Interviewer: The target is a barnase inhibitor from Anaerolineales, with this sequence: MKEIQIDTTKIHDGPSFHEIFKDAFGFPDYYGANMDAWVDCMSCLSDPLSGMRKITLEPGKSLTIKLLQTADFMKRCPQQFLSLVECSAFVNQRFPEPLLHFLFV

The starting minibinder is: MNKEERIRRTKRYLVKIFKSLNLKEGENFEKEAKEGLKVLIYYLEPAFPKEEIEKLAEEILKEIKKQ

Here is the predicted structure of the unmutated complex.
């Protein structure tokens, strides 16, 4: 099980959400900064040819995303939080076992 | 859609997406989650009365904790 921390205190809108995730995961420079692109990038974490530069998962392994200050994030950015969780479900539906797990802090 | 149906839809939706996260619980998260859920419910259904939002947030939190 691999783990990554996301400090949500710097997320306040769509652009900041995408910037934080791009930087944390090392999304490709051509990242489109939209939720379809987010789903595609997150679905490719175990693909070594994906262009991910920071996080790579072994086949069959999962990722725990530790969201720091989650309750504050839910209150500050309900739309971004809902988009995150909906799109995480879309990612997980692509796999026989869930790829993404969350720890709310 | 009538009020009862909107309540059931909102409850089903939020329970479904929170359970899909495969959450690991921290000791103090439960208190903070209720306040966050109230904000999410208001965002989704701004016409709901405050008492309904409170009741629904508690119901959702209980369902999320069921295995």
């Amino acid at each position: 099980m691999k783990e990554i921390q996301i400090d949500t205190t710097k997320i306040h809108d769509g652009p900041s959400f995408h910037e934080i995730f791009k930087d944390a995961f090392g999304f490709p420079d051509y990242y489109g900064a939209n939720m379809d692109a987010w789903v595609d990038c997150m679905s490719c974490l175990s693909d070594p040819l994906s262009g991910m530069r920071k996080i790579t998962l072994e086949p069959g392994k999962s990722l725990t995303i530790k969201l720091l200050q989650t309750a504050d994030f839910m209150k500050r950015c309900p739309q971004q939080f809902l988009s995150l969780v909906e799109c995480s479900a879309f990612v997980n539906q692509r796999f026989p076992e869930p790829l993404l797990h969350f720890l709310f802090v | 859609m009538n009020k009862e149906e909107r309540i059931r839809r909102t409850k089903r939706y939020l329970v479904k997406i929170f359970k899909s996260l495969n959450l690991k619980e921290g000791e103090n998260f439960e208190k903070e989650a209720k306040e966050g859920l109230k904000v999410l419910i208001y965002y989704l259904e701004p016409a709901f009365p405050k008492e309904e939002i409170e009741k629904l947030a508690e119901e959702i939190l209980k369902e999320i904790k069921k295995q």

Designer: The structures, and every gain, loss or lack of change in binding, are computed rather than measured.

Interviewer: What do the binder mutations F18Y, K24V and A33F do?

Designer: The design is predicted to bind more weakly than the start, which remains our reference. In the binder's loop, V24 gives up lysine's hydrogen bond to target T64 and rests against L103. Y18 keeps the old contacts and F33 reaches target M74 and F104, but binder F29 leaves target T70. No single mutation can be blamed.

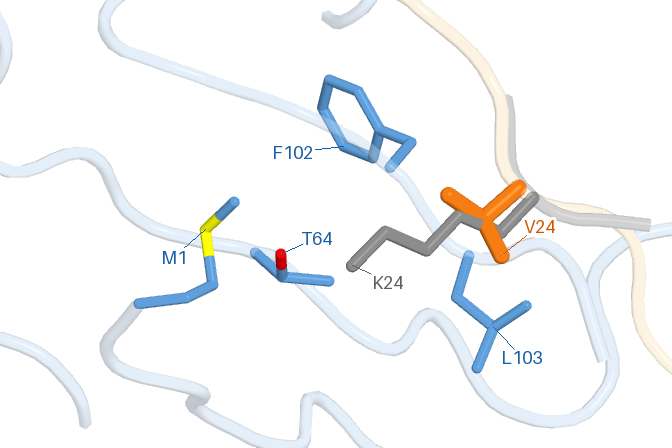
K24V near target T64, F102 and L103, with the old side chain gray, the new one orange and the target's residues blue. Dashes in these pictures mark polar contacts in a single prediction; the text follows the consensus of the predictions, so the two can differ.

Interviewer: What about Y13I, E35R and L40F?

Designer: Predicted binding is far worse, with no reliable placement on the target. Isoleucine cannot make Y13's hydrogen bond to target E86, arginine brings positive charge near target K75, and phenylalanine may crowd L40's site against P78, F81 and L82.

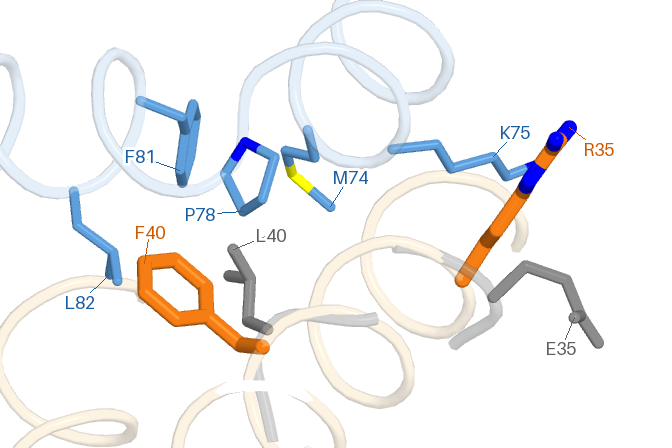
L40F and E35R, overlaid on the reference pose, by target K75, P78, F81 and L82.

Interviewer: And L21E, N22L and V39Y?

Designer: This design is predicted to bind much more weakly, and its position is uncertain. In the reference, loop residue L21 lies against target V85, S88 and F102, a largely nonpolar patch that probably suits a charge poorly. The other two mutations may contribute.

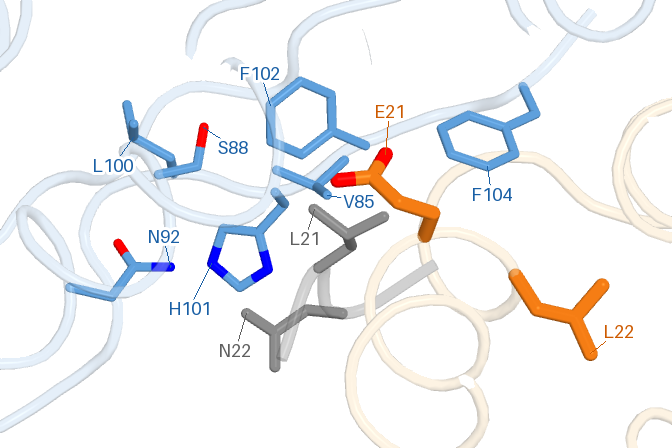
L21E and N22L, overlaid on the reference pose, by target V85, H101 and F102.

Interviewer: How do Y13Q, E32D and A33E fare?

Designer: They are predicted to be strongly deleterious, leaving no dependable model of the complex. Glutamine removes the ring that lay against target E86, aspartate shortens the side chain touching A71, and E33 puts a charge near nonpolar M74. Any of these might matter.

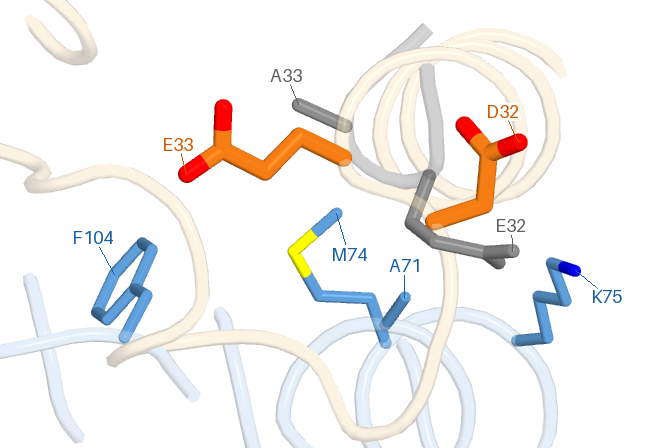
E32D and A33E, overlaid on the reference pose, by target A71, M74 and F104.

Interviewer: What happens with L23M, K24D and A33V?

Designer: The design is predicted to bind worse. M23 still meets target F104, but D24 loses the hydrogen bonds to T64 and the F102 backbone, and V33 makes no lasting contact. Binder N22 takes over backbone bonding with F102, while binder F29 leaves T70. The cause is unclear.

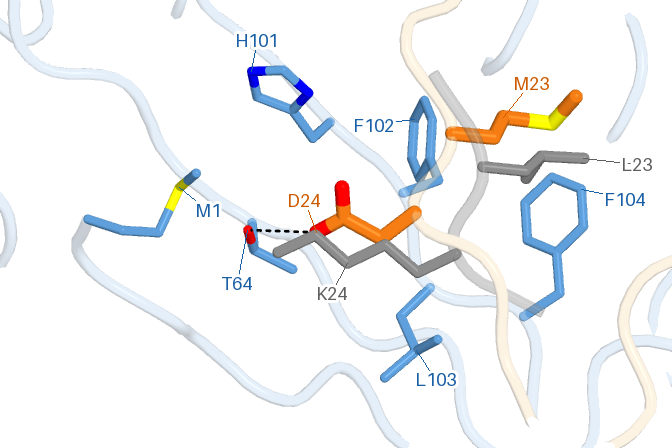
K24D and L23M near target T64, F102, L103 and F104.

Interviewer: What comes of N22A, E32Q and G36I?

Designer: This design is predicted to bind more tightly and becomes the reference. In the second helix, G36 hardly reached the target, whereas isoleucine nestles against M74, F81 and F104, plausibly filling a hydrophobic gap. Q32 hydrogen-bonds to the target's F104 backbone, and A22 to that of F102. Binder S20 gains contacts with A89 and N92, though binder F18 loses F81 and F104. The credit belongs to the set.

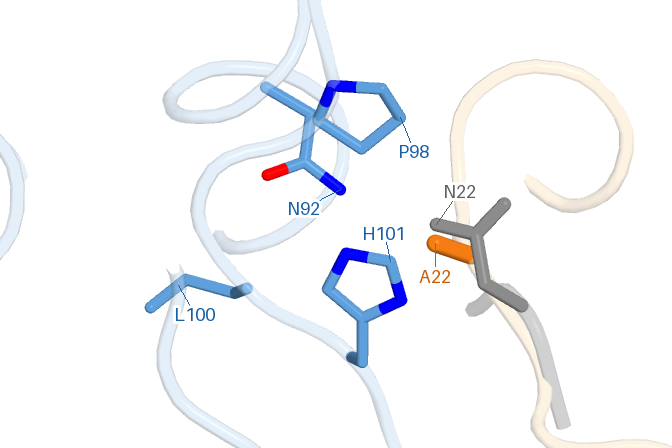
N22A near target N92, P98 and H101.

Interviewer: From there, what do M1S, Y13R and L23V do?

Designer: They are predicted to be beneficial, so all three carry forward. In the first helix, R13 trades tyrosine's packing and hydrogen bond for a salt bridge with target E86. That charge pairing is a plausible explanation, though it is not isolated. V23 keeps the contact with target F104, and S1 has no stable contact.

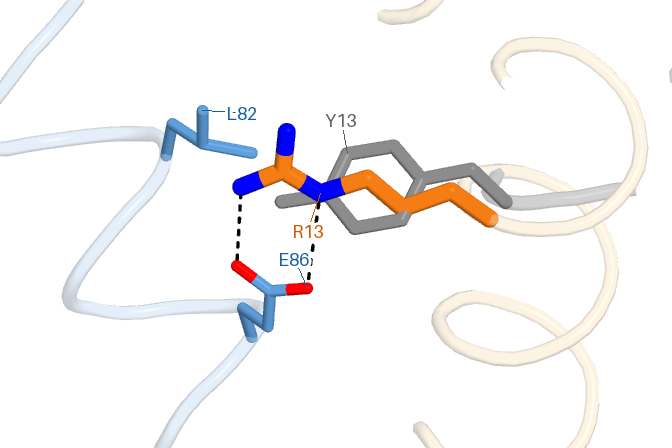
Y13R beside target L82 and E86.

Interviewer: What about K24W, I36H and V39W?

Designer: Much weaker binding is predicted. H36 loses target F81 and brings a polar ring to a hydrophobic site. W24 exchanges lysine's contacts, including the F102 backbone bond, for target F104, and W39 extends to K75. Binder S20 also loses target Q93, so the added bulk may shift the fit.

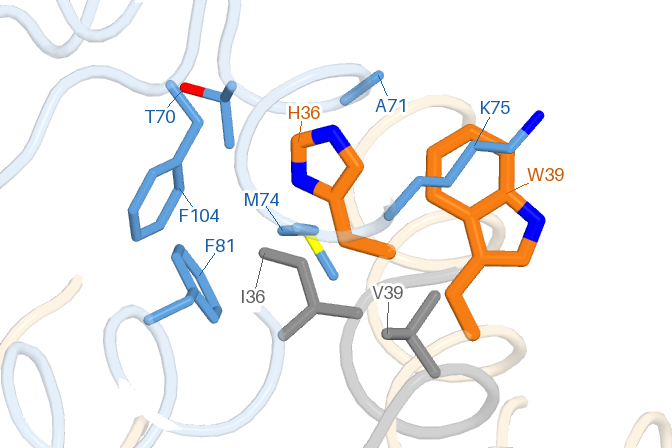
I36H and V39W by target T70, M74, K75, F81 and F104.

Interviewer: And S20N alone?

Designer: It is predicted to bind better and becomes the reference. Like serine, N20 sits against target A89 and Q93 and hydrogen-bonds through its backbone to N92. It actually loses the hydrogen bond to Q93, so the contacts do not explain the gain.

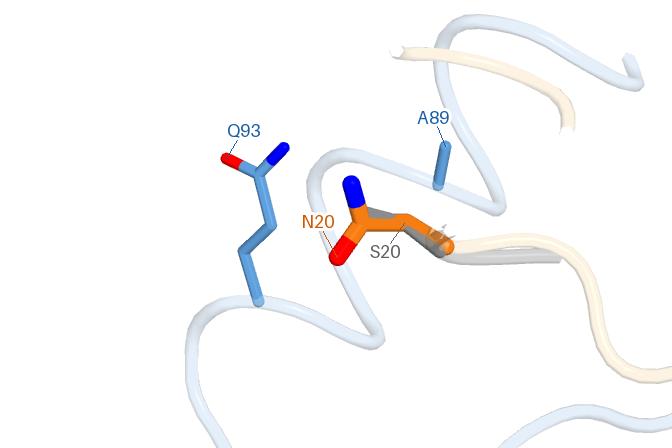
S20N beside target A89 and Q93.

Interviewer: How do L21D, E25K and E35R turn out?

Designer: The design is predicted to bind far worse, with no trustworthy binding position. Again an acid replaces the leucine against target V85 and F102, and again arginine occupies binder position 35. Both are suspects, but neither appears alone. E25 only grazed target L103.

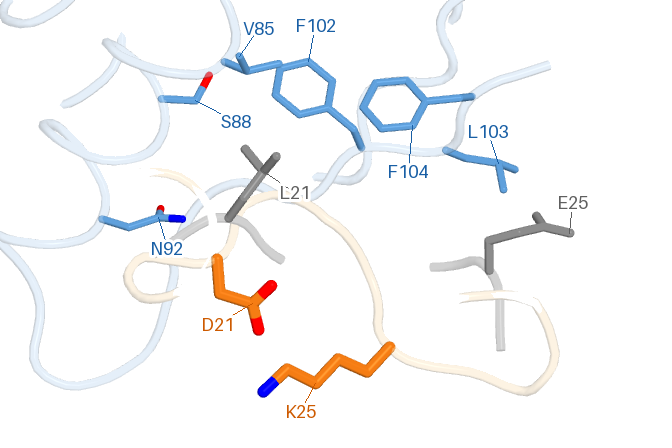
L21D and E25K near target V85, F102 and L103.

Interviewer: What do I17Q, K24L and Q32L do?

Designer: Together they are predicted to be strongly deleterious. Polar Q17 loses isoleucine's packing against target V85, and the neighbouring salt bridge from binder R13 to E86 disappears. L32 still touches target F104, but its side chain cannot hydrogen-bond to that backbone. L24 keeps most of lysine's contacts, so the other two seem likelier causes.

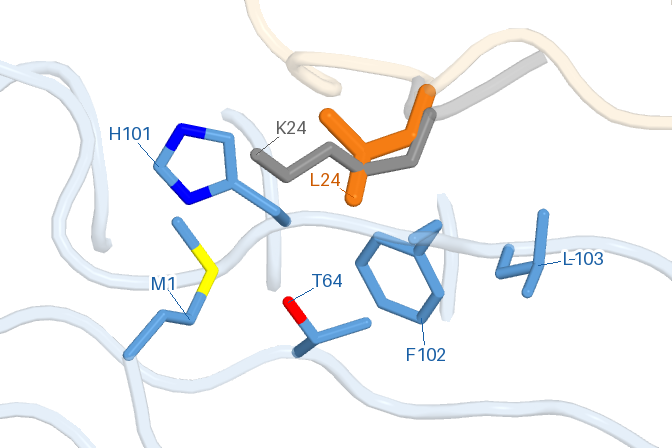
K24L by target T64, H101 and F102.

Interviewer: What about I64V?

Designer: It is predicted to be about neutral, and the reference stays. Binder position 64 lies in the third helix, where neither side chain steadily touches the target.

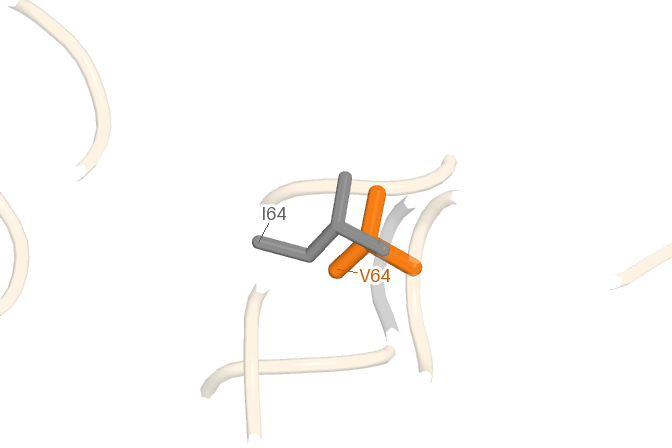
I64V, with no target residue close enough to draw.

Interviewer: And N20G, Q32M and Y43M?

Designer: This design is predicted to bind much more weakly. G20 keeps its backbone bond to target N92 but has no side chain to meet A89 and Q93. M32 loses the hydrogen bond to target F104. M43 touches P78, Q79 and L82 as tyrosine did, though perhaps less snugly.

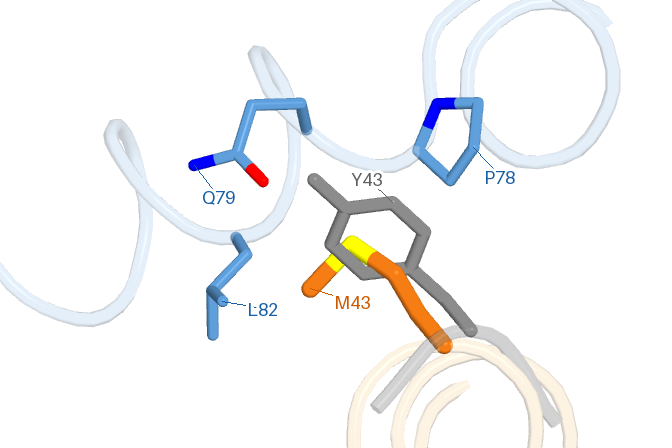
Y43M beside target P78, Q79 and L82.

Interviewer: What does K24W do by itself?

Designer: It is predicted to bind worse. Tryptophan keeps the backbone bond with target F102, but swaps contacts with the target's M1, T64 and H101 for L103. The large ring may fit this loop position poorly.

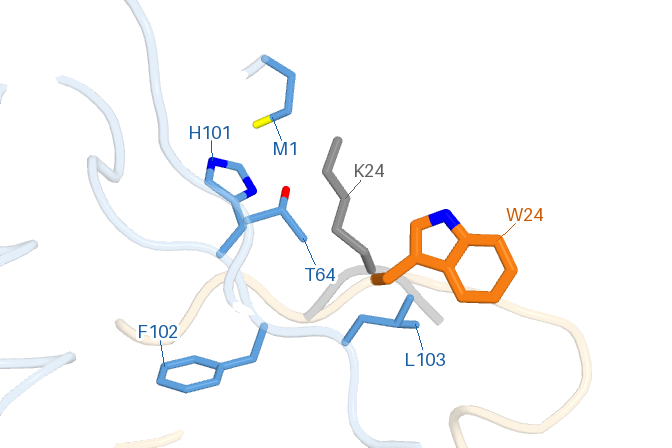
K24W near target M1, T64, H101 and L103.

Interviewer: How about K24F, I36M and L40A?

Designer: Predicted binding is far weaker. F24 preserves lysine's contacts, and M36 keeps isoleucine's while adding target T70. The clearest loss is in the second helix, where A40 leaves target F81 and only brushes L82, probably opening a hydrophobic cavity.

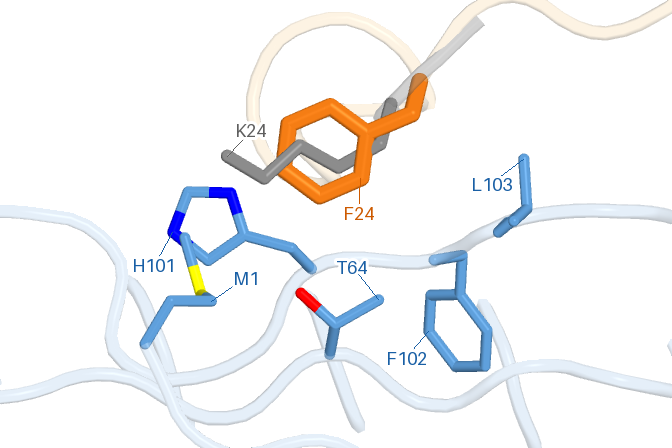
K24F by target M1, T64, H101 and F102.

Interviewer: What happens with R13M, I17A and L40A?

Designer: The design is predicted to bind far worse and cannot be placed with confidence. Methionine cannot form the salt bridge to target E86, and the alanines remove carbon that covered V85, F81 and L82. Both interface helices probably lose their grip.

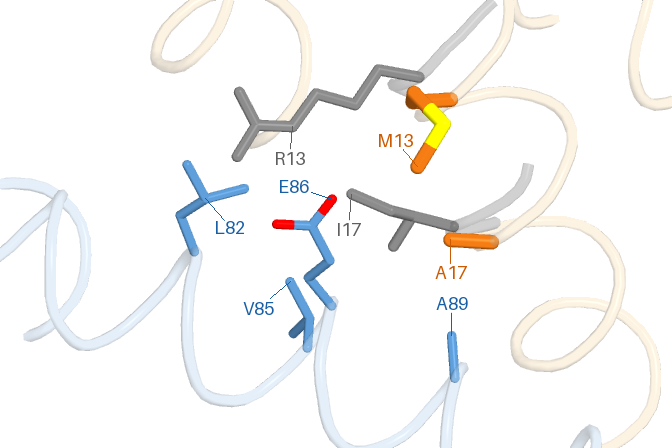
I17A and R13M, overlaid on the reference pose, by target L82, V85 and E86.

Interviewer: And L44F?

Designer: On its own, it is predicted to be strongly deleterious. Both side chains touch target L82 from the second helix, so the contacts do not explain the drop. The rigid ring may be too bulky there.

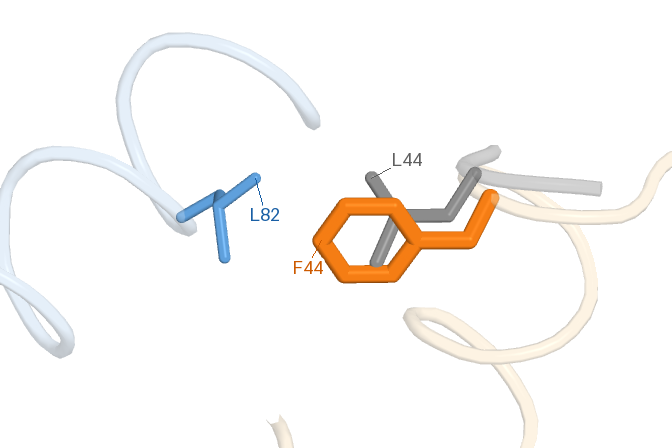
L44F beside target L82.

Interviewer: What do K24P, A33M and K66S do?

Designer: The design is predicted to bind more tightly and becomes the reference. Proline has no backbone NH, and position 24 gives up its bond to target F102 and its other contacts, resting on L103 instead. It may stiffen the loop, and binder L21 now touches target S88. M33 just grazes F104, and S66 has no steady contact. Individual contributions are unknown.

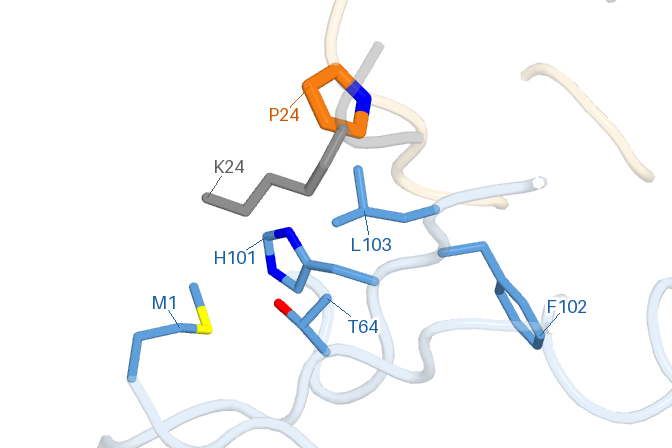
K24P near target H101, F102 and L103.

Interviewer: Which design is best overall?

Designer: That one, which is predicted to bind far better than the start, with a confidently modelled interface. It carries M1S, Y13R, S20N, N22A, L23V, K24P, E32Q, A33M, G36I and K66S: SNKEERIRRTKRRLVKIFKNLAVPEGENFEKQMKEILKVLIYYLEPAFPKEEIEKLAEEILKEIKSQ

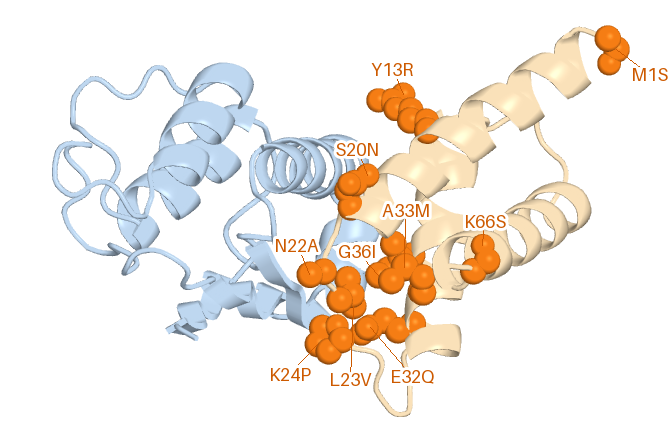
The final complex, with the target pale blue, the binder pale orange and side chains that differ from the start as orange spheres.

Interviewer: What does this target want from a binder?

Designer: The predictions favor medium-sized hydrophobic side chains: binder I17 and L21 on target V85, I36 against M74, F81 and F104, and L40 and L44 on L82, with Y43 covering P78 and Q79. Around them, they favor arginine at 13 for target E86, asparagine at 20 by A89 and Q93, glutamine at 32 for the F104 backbone, and glutamate at 35, which ends up paired with K75. In the loop, A22 bonds to the F102 backbone, and V23 and P24 rest on F104 and L103.

The predictions disfavor phenylalanine at 44 and tryptophan at 24, each tested alone. Less certainly, since these come in combinations, they argue against acids at 21, arginine at 35, polar residues at 17 or 36, losing the amide at 32, and shrinking or enlarging L40.